# Changing an antibody against a DUF192 domain, residue by residue

The target was a DUF192 domain-containing protein from a Dehalococcoidia bacterium.

Target sequence: MSLKGHAFVLEIAATPAERARGLMHRESLAENAGMLFVFPQESHLNFWMKNTLISLDILYMDSAGVVVDIQTMVPQPGVPDSELRHYPSAAPAQYALEINAGLAESLGFAVGNQAYFR

Starting antibody Fv, numbered sequentially along each chain: VH: QVQLVQSGAEVKKPGSSVKVSCKASGGTFRYSAISWVRQAPGQGLEWMGGIIPIFGKANYAQKFQGRVTITADESTSTAYMELSSLRSEDTAVYYCARRDFEGGFYILGVFTNLDIWGQGTTVTVSS VL: QSALTQPASVSASPGQSITISCTGTSSEVGNLNYASWYQQHPGKAPKLLIFDVSNRPSGVSHRFSGSKSGNTASLTISGLQAEDEADYYCSSDTRKYYGVFGTGTKVTVL

Folding the sequences together gives this model.
């Protein structure tokens, strides 16, 4: 996958079980690595940092691969599930990209950018 | 683990309104899609509308647009469905239902996959 | 007027297999990507059998299976038993973020 000419090597989370696991328990992520969450169709998505140890940027993308929302998510160790912060998408999305926190800003990613998945 | 408990049966006159409550037990109420589904005697299931509490705006089936109001109160983990201008054809059992699954995220805006159902609330509209 | 159409009834003898179809009849249903199936016995709330086309919730018999092709989802009940006599409904989300139920199918065990 590439975005604004920057290439990423992504793990794909496309089944319900893969999406539910996400990047839980990962202690690090290589600079150009990430996870692409693939949903069957557009919907309002909601992510959280349950059992997630590293700070992440999340990029929500519509069915065409256009970025519709960008947020930075931080770990919440020791926080009960009922108190975890949620990061709902600002618009319907079919894809969510998780990468190391700060990359979206440093690489100039913005709403309206087009991702290329091949 | 998650349960939905609905308010009791109601008998209403034509032209009045009914408000049915649905209290959830469980910590995911704010982020879960809650659907309202009715079933008239001898008839099929009919999706009326639903809400995802964090977004605050309900979605309604076109048939009920303008007569149904669906709301959520996060402080009590309770959803409400109010149906106005009642007619005899509105006599039915009214269910609330939600998707219940665990994971690193929830899929918002999906009003199917309803594995937790309330017990149903019978509403009878007669003069 | 339902956007999802099912046969009104299906019957078979114990031990046989049946398949119930659920066909999208309008553009707003899409490809049934979130198709689910419910069983309802008289006087009871519906019970989820299948979600996301083909997944069974914990505690649902392996005799129930789901699939789809194009705009048609299918529920298969293998090894039909007397307790399978019930009403069956499919459901899906629409492109406009609505839920919709199918017309329902009465299954009779002969």
């Amino acid at each position: 996958m590439s975005l604004k000419g920057h290439a990423f090597v992504l793990e794909i989370a496309a089944t319900p079980a893969e999406r539910a696991r996400g990047l839980m328990h990962r202690e690090s992520l290589a600079e150009n690595a990430g996870m692409l969450f693939v949903f069957p169709q557009e919907s309002h998505l909601n992510f959280w940092m349950k059992n997630t140890l590293i700070s992440l940027d999340i990029l929500y993308m519509d069915s065409a691969g256009v970025v519709v929302d960008i947020q930075t998510m931080v770990p919440q160790p020791g926080v009960p599930d009922s108190e975890l912060r949620h990061y709902p998408s600002a618009a319907p999305a079919q894809y969510a990209l998780e990468i190391n926190a700060g990359l979206a800003e440093s690489l100039g990613f913005a709403v309206g950018n087009q991702a290329y998945f091949r | 683990q998650v349960q939905l408990v609905q308010s009791g049966a109601e008998v209403k006159k034509p032209g009045s309104s009914v408000k049915v409550s649905c209290k959830a037990s469980g910590g995911t109420f704010r982020y879960s899609a809650i659907s309202w589904v009715r079933q008239a005697p001898g008839q099929g299931l009919e999706w009326m509308g639903g809400i995802i509490p964090i977004f605050g705006k309900a979605n309604y089936a076109q048939k009920f647009q303008g007569r149904v109001t669906i709301t959520a109160d996060e402080s009590t983990s309770t959803a409400y469905m109010e149906l106005s201008s009642l007619r005899s054809e509105d006599t039915a059992v009214y269910y609330c239902a939600r998707r219940d699954f665990e994971g690193g995220f929830y899929i918002l805006g999906v009003f199917t996959n309803l594995d937790i159902w309330g017990q149903g609330t019978t509403v009878t509209v007669s003069s | 007027q339902s956007a999802l159409t099912q046969p009104a009834s299906v019957s078979a003898s114990p031990g046989q297999s049946i398949t119930i179809s659920c066909t999208g009849t309008s553009s707003e249903v899409g490809n049934l990507n979130y198709a689910s199936w419910y069983q309802q016995h008289p006087g009871k709330a519906p019970k989820l059998l299948i979600f996301d086309v083909s997944n069974r919730p914990s505690g649902v018999s392996h005799r129930f299976s789901g699939s789809k092709s194009g705009n048609t989802a299918s529920l298969t009940i293998s090894g039909l038993q007397a307790e399978d006599e019930a009403d069956y409904y499919c459901s899906s989300d629409t492109r406009k973020y609505y839920g919709v139920f199918g017309t329902g199918t009465k299954v009779t065990v002969l």

All structures and outcomes described here came from computation, and none was measured in an experiment.

1. The first design paired H:F105G with L:Y97E and was predicted to impair binding. (H: and L: mark the antibody's heavy and light chains, and residues without a prefix belong to the target.) H:F105, in CDR-H3, had rested against A20, F37, F39 and F47, while L:Y97, in CDR-L3, had touched P92. The variant could not be placed reliably on the target. Stripping a ring from such a hydrophobic patch was a plausible cause, but the two changes could not be judged separately. The starting design remained the parent sequence.

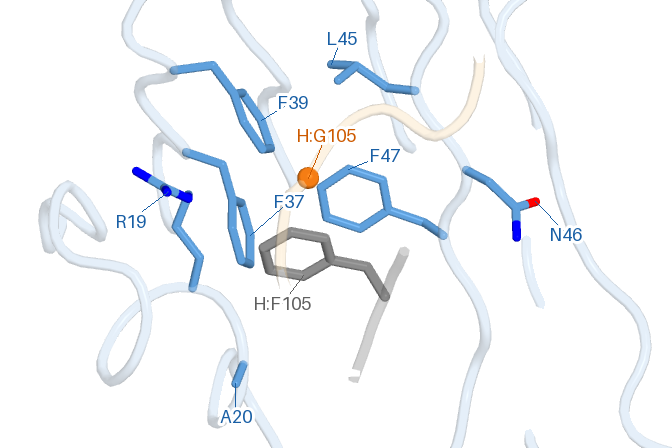
H:F105G laid onto the earlier design's pose near target R19, A20, F37, F39 and F47, with the old side chain gray, the new one orange and target residues blue. Each close-up shows one of several predicted models, with close polar atoms joined by dashes; the text goes by what most predictions agree on, which may be fewer bonds.

2. H:F105W left predicted binding about the same. Tryptophan kept the contacts with F39 and F47, gave up A20 and F37, and lay against R19 while hydrogen bonding to its backbone. The site appeared to have room for a larger aromatic group, though the exchange brought no net benefit and was not kept.

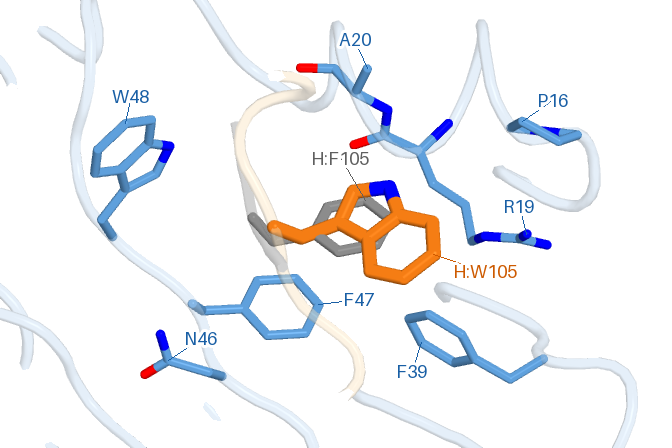
H:F105W with target residues including R19, A20, F39 and F47.

3. H:Y106S, one step along CDR-H3, was predicted to improve binding. The tyrosine had leaned on W48 and H86 while its backbone paired with that of N46, a strand residue. Serine preserved the pairing and added another hydrogen bond to N46. Nearby, H:F101 settled against W48, H:Y31 reached N46 and H:G104 formed a backbone-to-backbone bond with W48, although L:Y97 left P92. A small polar side chain may have suited the asparagine while letting its neighbours close in. This became the parent sequence.

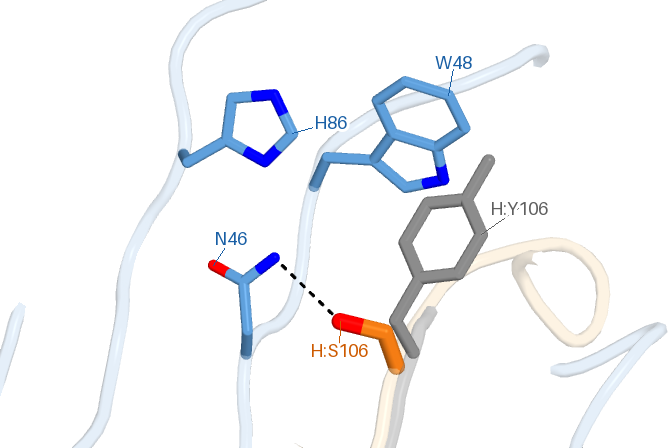
H:Y106S beside target N46, W48 and H86.

4. With H:F105Y, predicted binding improved again. In the parent sequence, the phenylalanine sat against R19, F39 and F47. Tyrosine held all three, touched A20 and hydrogen bonded to R19. It probably fitted because its ring served the target's phenylalanines while its hydroxyl offered the arginine a polar partner. The change was carried forward.

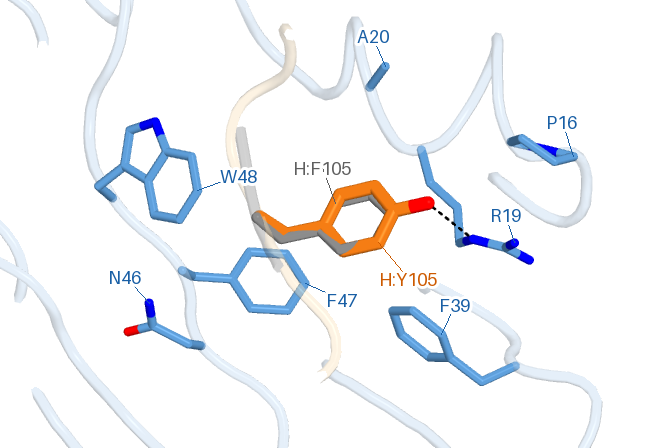
H:F105Y among target R19, A20, F39 and F47.

5. Combining H:Y105T with L:Y34I was predicted to impair binding severely. Threonine reached only F47, losing R19, A20 and F39, and H:S106 slipped off W48. In CDR-L1, isoleucine touched P40 and Q41 just as the tyrosine had. The lost contacts pointed toward the missing ring at H:105, though neither change was tried alone. Both were dropped.

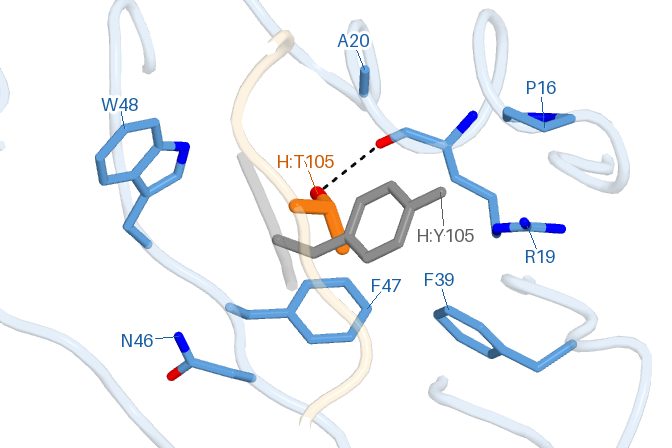
H:Y105T with target R19, A20, F39 and F47.

6. The next design, H:I54L with H:G109D, was predicted to improve binding. In CDR-H2, the isoleucine no longer had a stable partner, whereas leucine reached P88. In CDR-H3, the glycine had only grazed H44, but aspartate lay against S43 and H44 and hydrogen bonded to both the backbone and side chain of the histidine. H:I107 lost contact with L45. A hydrophobic group by a proline and a carboxylate by a polar loop both made chemical sense, so either could have been responsible. Both entered the parent sequence.

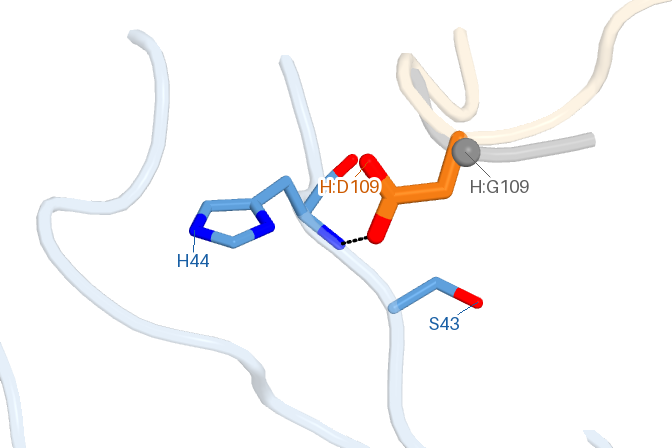
H:G109D next to target S43 and H44.

7. H:G26R and H:L108W together were predicted to impair binding greatly. H:G26, in CDR-H1, had made no lasting contact with the target. H:L108 had paired its backbone with H44 and nestled against H44 and N46. No dependable model of the complex emerged for the variant. Tryptophan may have been too bulky to preserve that pairing, or replacing the glycine may have disturbed CDR-H1. The parent sequence stayed as it was.

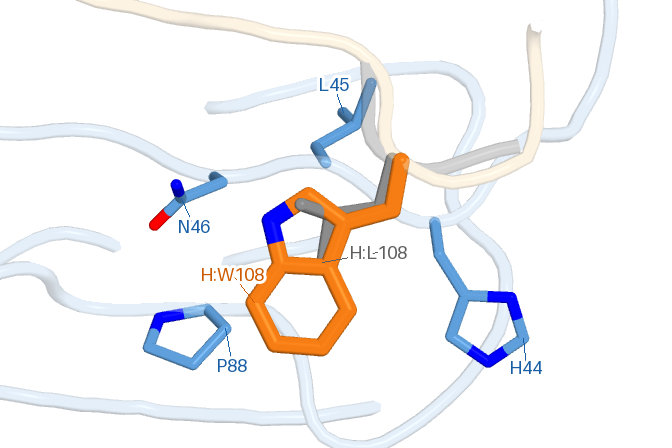
H:L108W near target H44, L45, N46 and P88.

8. For H:G103Y with H:Y105D, the prediction was a large loss of binding. The backbone of H:G103 had hydrogen bonded to W48, but the new tyrosine found no consistent partner. Aspartate formed a salt bridge with R19 while abandoning A20, F39 and F47. H:G104 also lost its backbone bonds to A20 and W48, and H:S106 lost a hydrogen bond to N46. Losing either the flexible glycine or the aromatic ring could have unseated the loop, and the salt bridge apparently could not compensate. Neither change was kept.

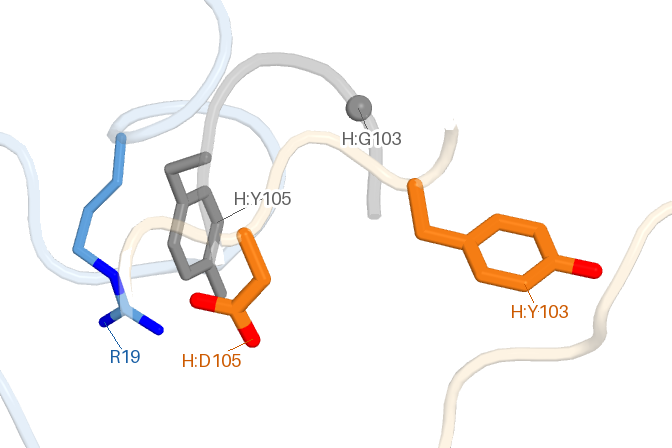
H:Y105D and H:G103Y with target R19, the old binder laid onto the new pose.

9. H:G104S was predicted to improve binding. Serine retained the glycine's backbone bonds to A20 and W48 and added hydrogen bonds to the backbone of A20 and R21, both in a helix. H:Y105 lost its contact with A20. The hydroxyl was presumably small enough to reach these backbone groups without displacing the loop. This design became the parent sequence.

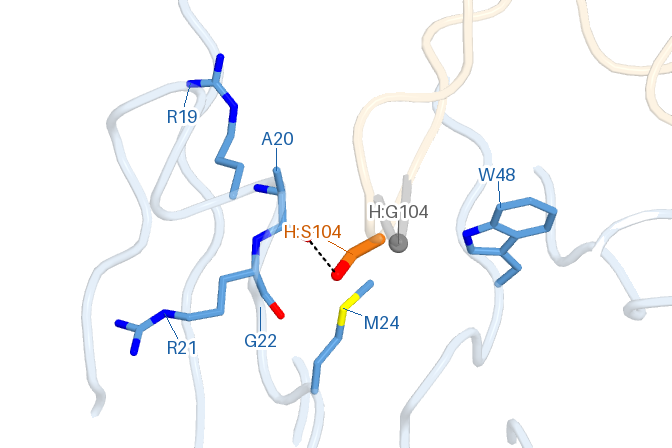
H:G104S with target residues including A20, R21 and W48.

10. H:F101L was predicted to impair binding sharply. The phenylalanine, in CDR-H3, had rested on W48 and H86. Leucine held neither, and H:Y31 lost N46 as well. Since leucine is also hydrophobic, the result suggested that these two target rings needed the reach and flat face of an aromatic partner. The phenylalanine stayed.

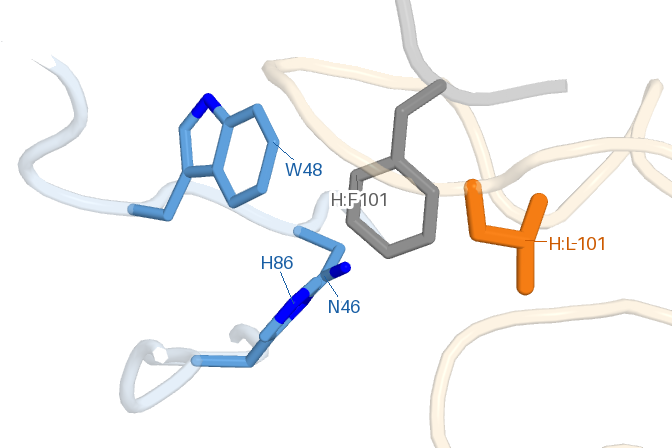
H:F101L near target N46, W48 and H86.

11. H:R30S, in CDR-H1, was predicted to improve binding. Neither arginine nor serine made stable contact with the target. Elsewhere, H:S104 gained a contact with F47 and lost its bond to the R21 backbone. These shifts did not clearly explain the gain, which may have been indirect. The serine joined the parent sequence.

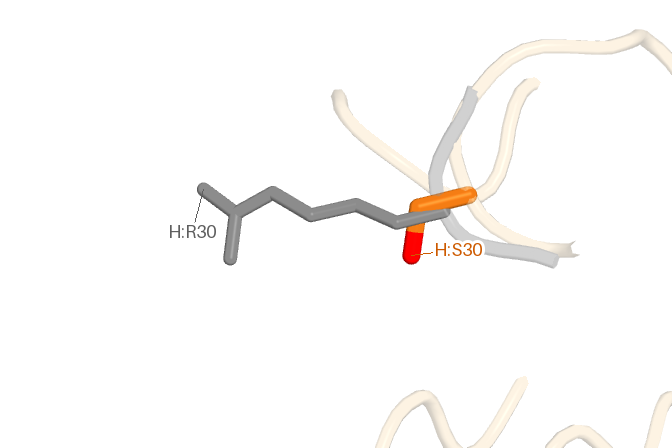
H:R30S, with no target residue close enough to be drawn.

12. H:F101L was tried again, now alongside H:S30, and was once more predicted to impair binding heavily. The parent sequence still had the phenylalanine against W48 and H86, while this time the variant could not be positioned with confidence. The repeat strengthened the case for a ring here, and the change was discarded.

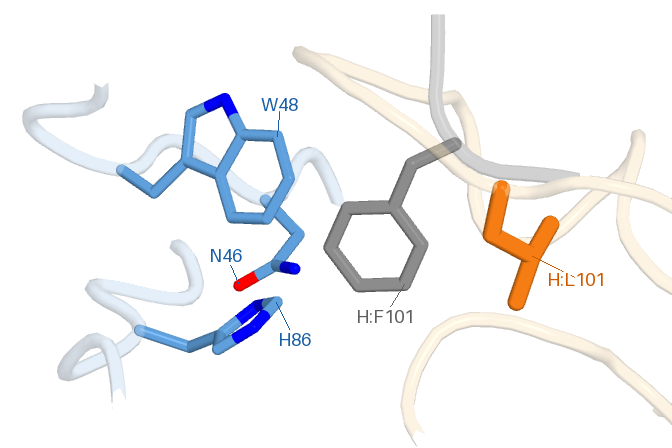
H:F101L shown with target N46, W48 and H86.

13. L:N33L made little difference to predicted binding. The CDR-L1 asparagine had touched P40 and hydrogen bonded to Q41, and leucine maintained neither interaction. Those contacts seemed to contribute little, perhaps because water could satisfy the glutamine equally well. The parent sequence kept its asparagine.

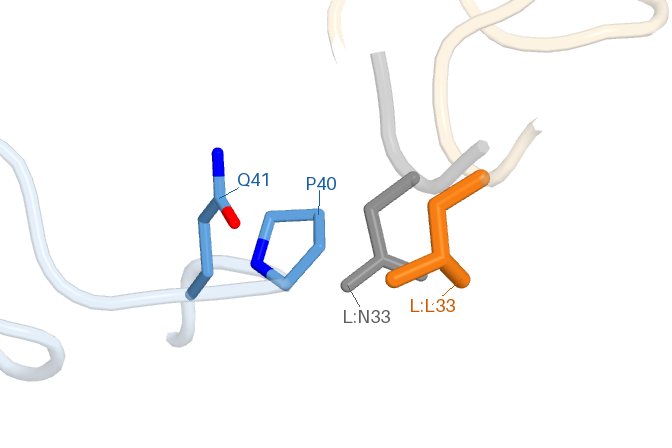
L:N33L beside target P40 and Q41.

14. Predicted binding was also roughly unchanged by L:Y34P. The tyrosine had lain against P40 and Q41 and hydrogen bonded to S43, whereas proline made no lasting contact. L:D52 lost its salt bridge with R19, and L:K96 gained a hydrogen bond to the E42 backbone. The new bond may have offset the losses, or these light-chain contacts may simply have mattered little. The change was not adopted.

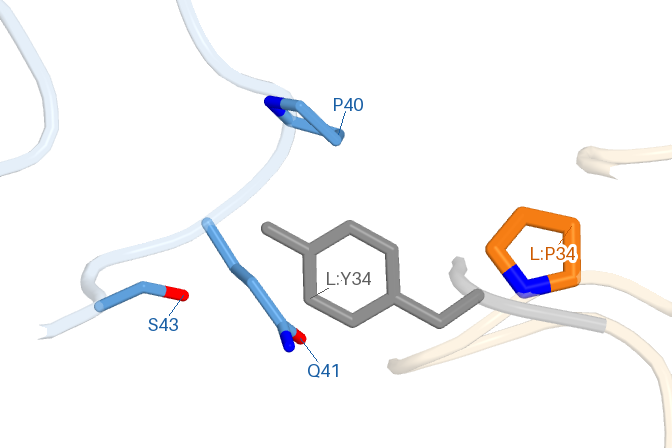
L:Y34P beside target P40, Q41 and S43.

The best design overall was design 11, carrying H:R30S, H:I54L, H:G104S, H:F105Y, H:Y106S and H:G109D. It was predicted to bind far better than the starting antibody, and its interface was modelled with confidence.

Its sequence was: VH: QVQLVQSGAEVKKPGSSVKVSCKASGGTFSYSAISWVRQAPGQGLEWMGGIIPLFGKANYAQKFQGRVTITADESTSTAYMELSSLRSEDTAVYYCARRDFEGSYSILDVFTNLDIWGQGTTVTVSS VL: QSALTQPASVSASPGQSITISCTGTSSEVGNLNYASWYQQHPGKAPKLLIFDVSNRPSGVSHRFSGSKSGNTASLTISGLQAEDEADYYCSSDTRKYYGVFGTGTKVTVL

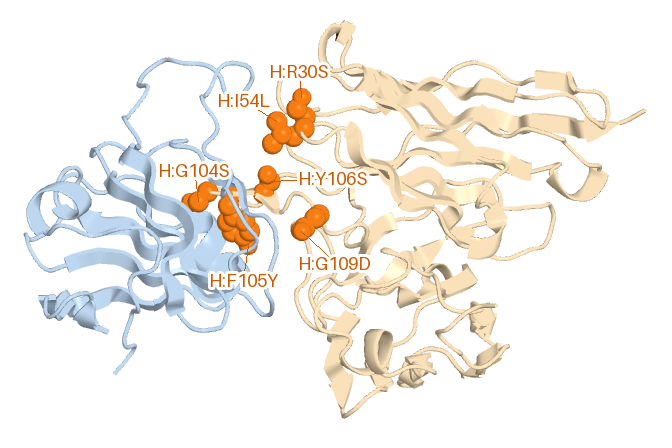
The whole final complex, with the target pale blue, the binder pale orange and the side chains that differ from the start as orange spheres.

Against this target, the predictions favored an interface carried by CDR-H3, with backbone bonds to A20, H44, N46 and W48. They favored two aromatic anchors: phenylalanine at H:101 against W48 and H86, and tyrosine at H:105, whose ring met F39 and F47 while it hydrogen bonded to R19. Serine suited H:104 and H:106, adding hydrogen bonds with little bulk, and was also preferred at H:30 for unclear reasons. Leucine at H:54 by P88 and aspartate at H:109 by S43 and H44 were favored as a pair.

The clearest thing to avoid was leucine at H:101. Small or acidic residues at H:105, tyrosine at H:103 and tryptophan at H:108 also appeared only in designs predicted to bind worse, though always alongside a second change. The CDR-L1 contacts with P40 and Q41 could be given up at little predicted cost.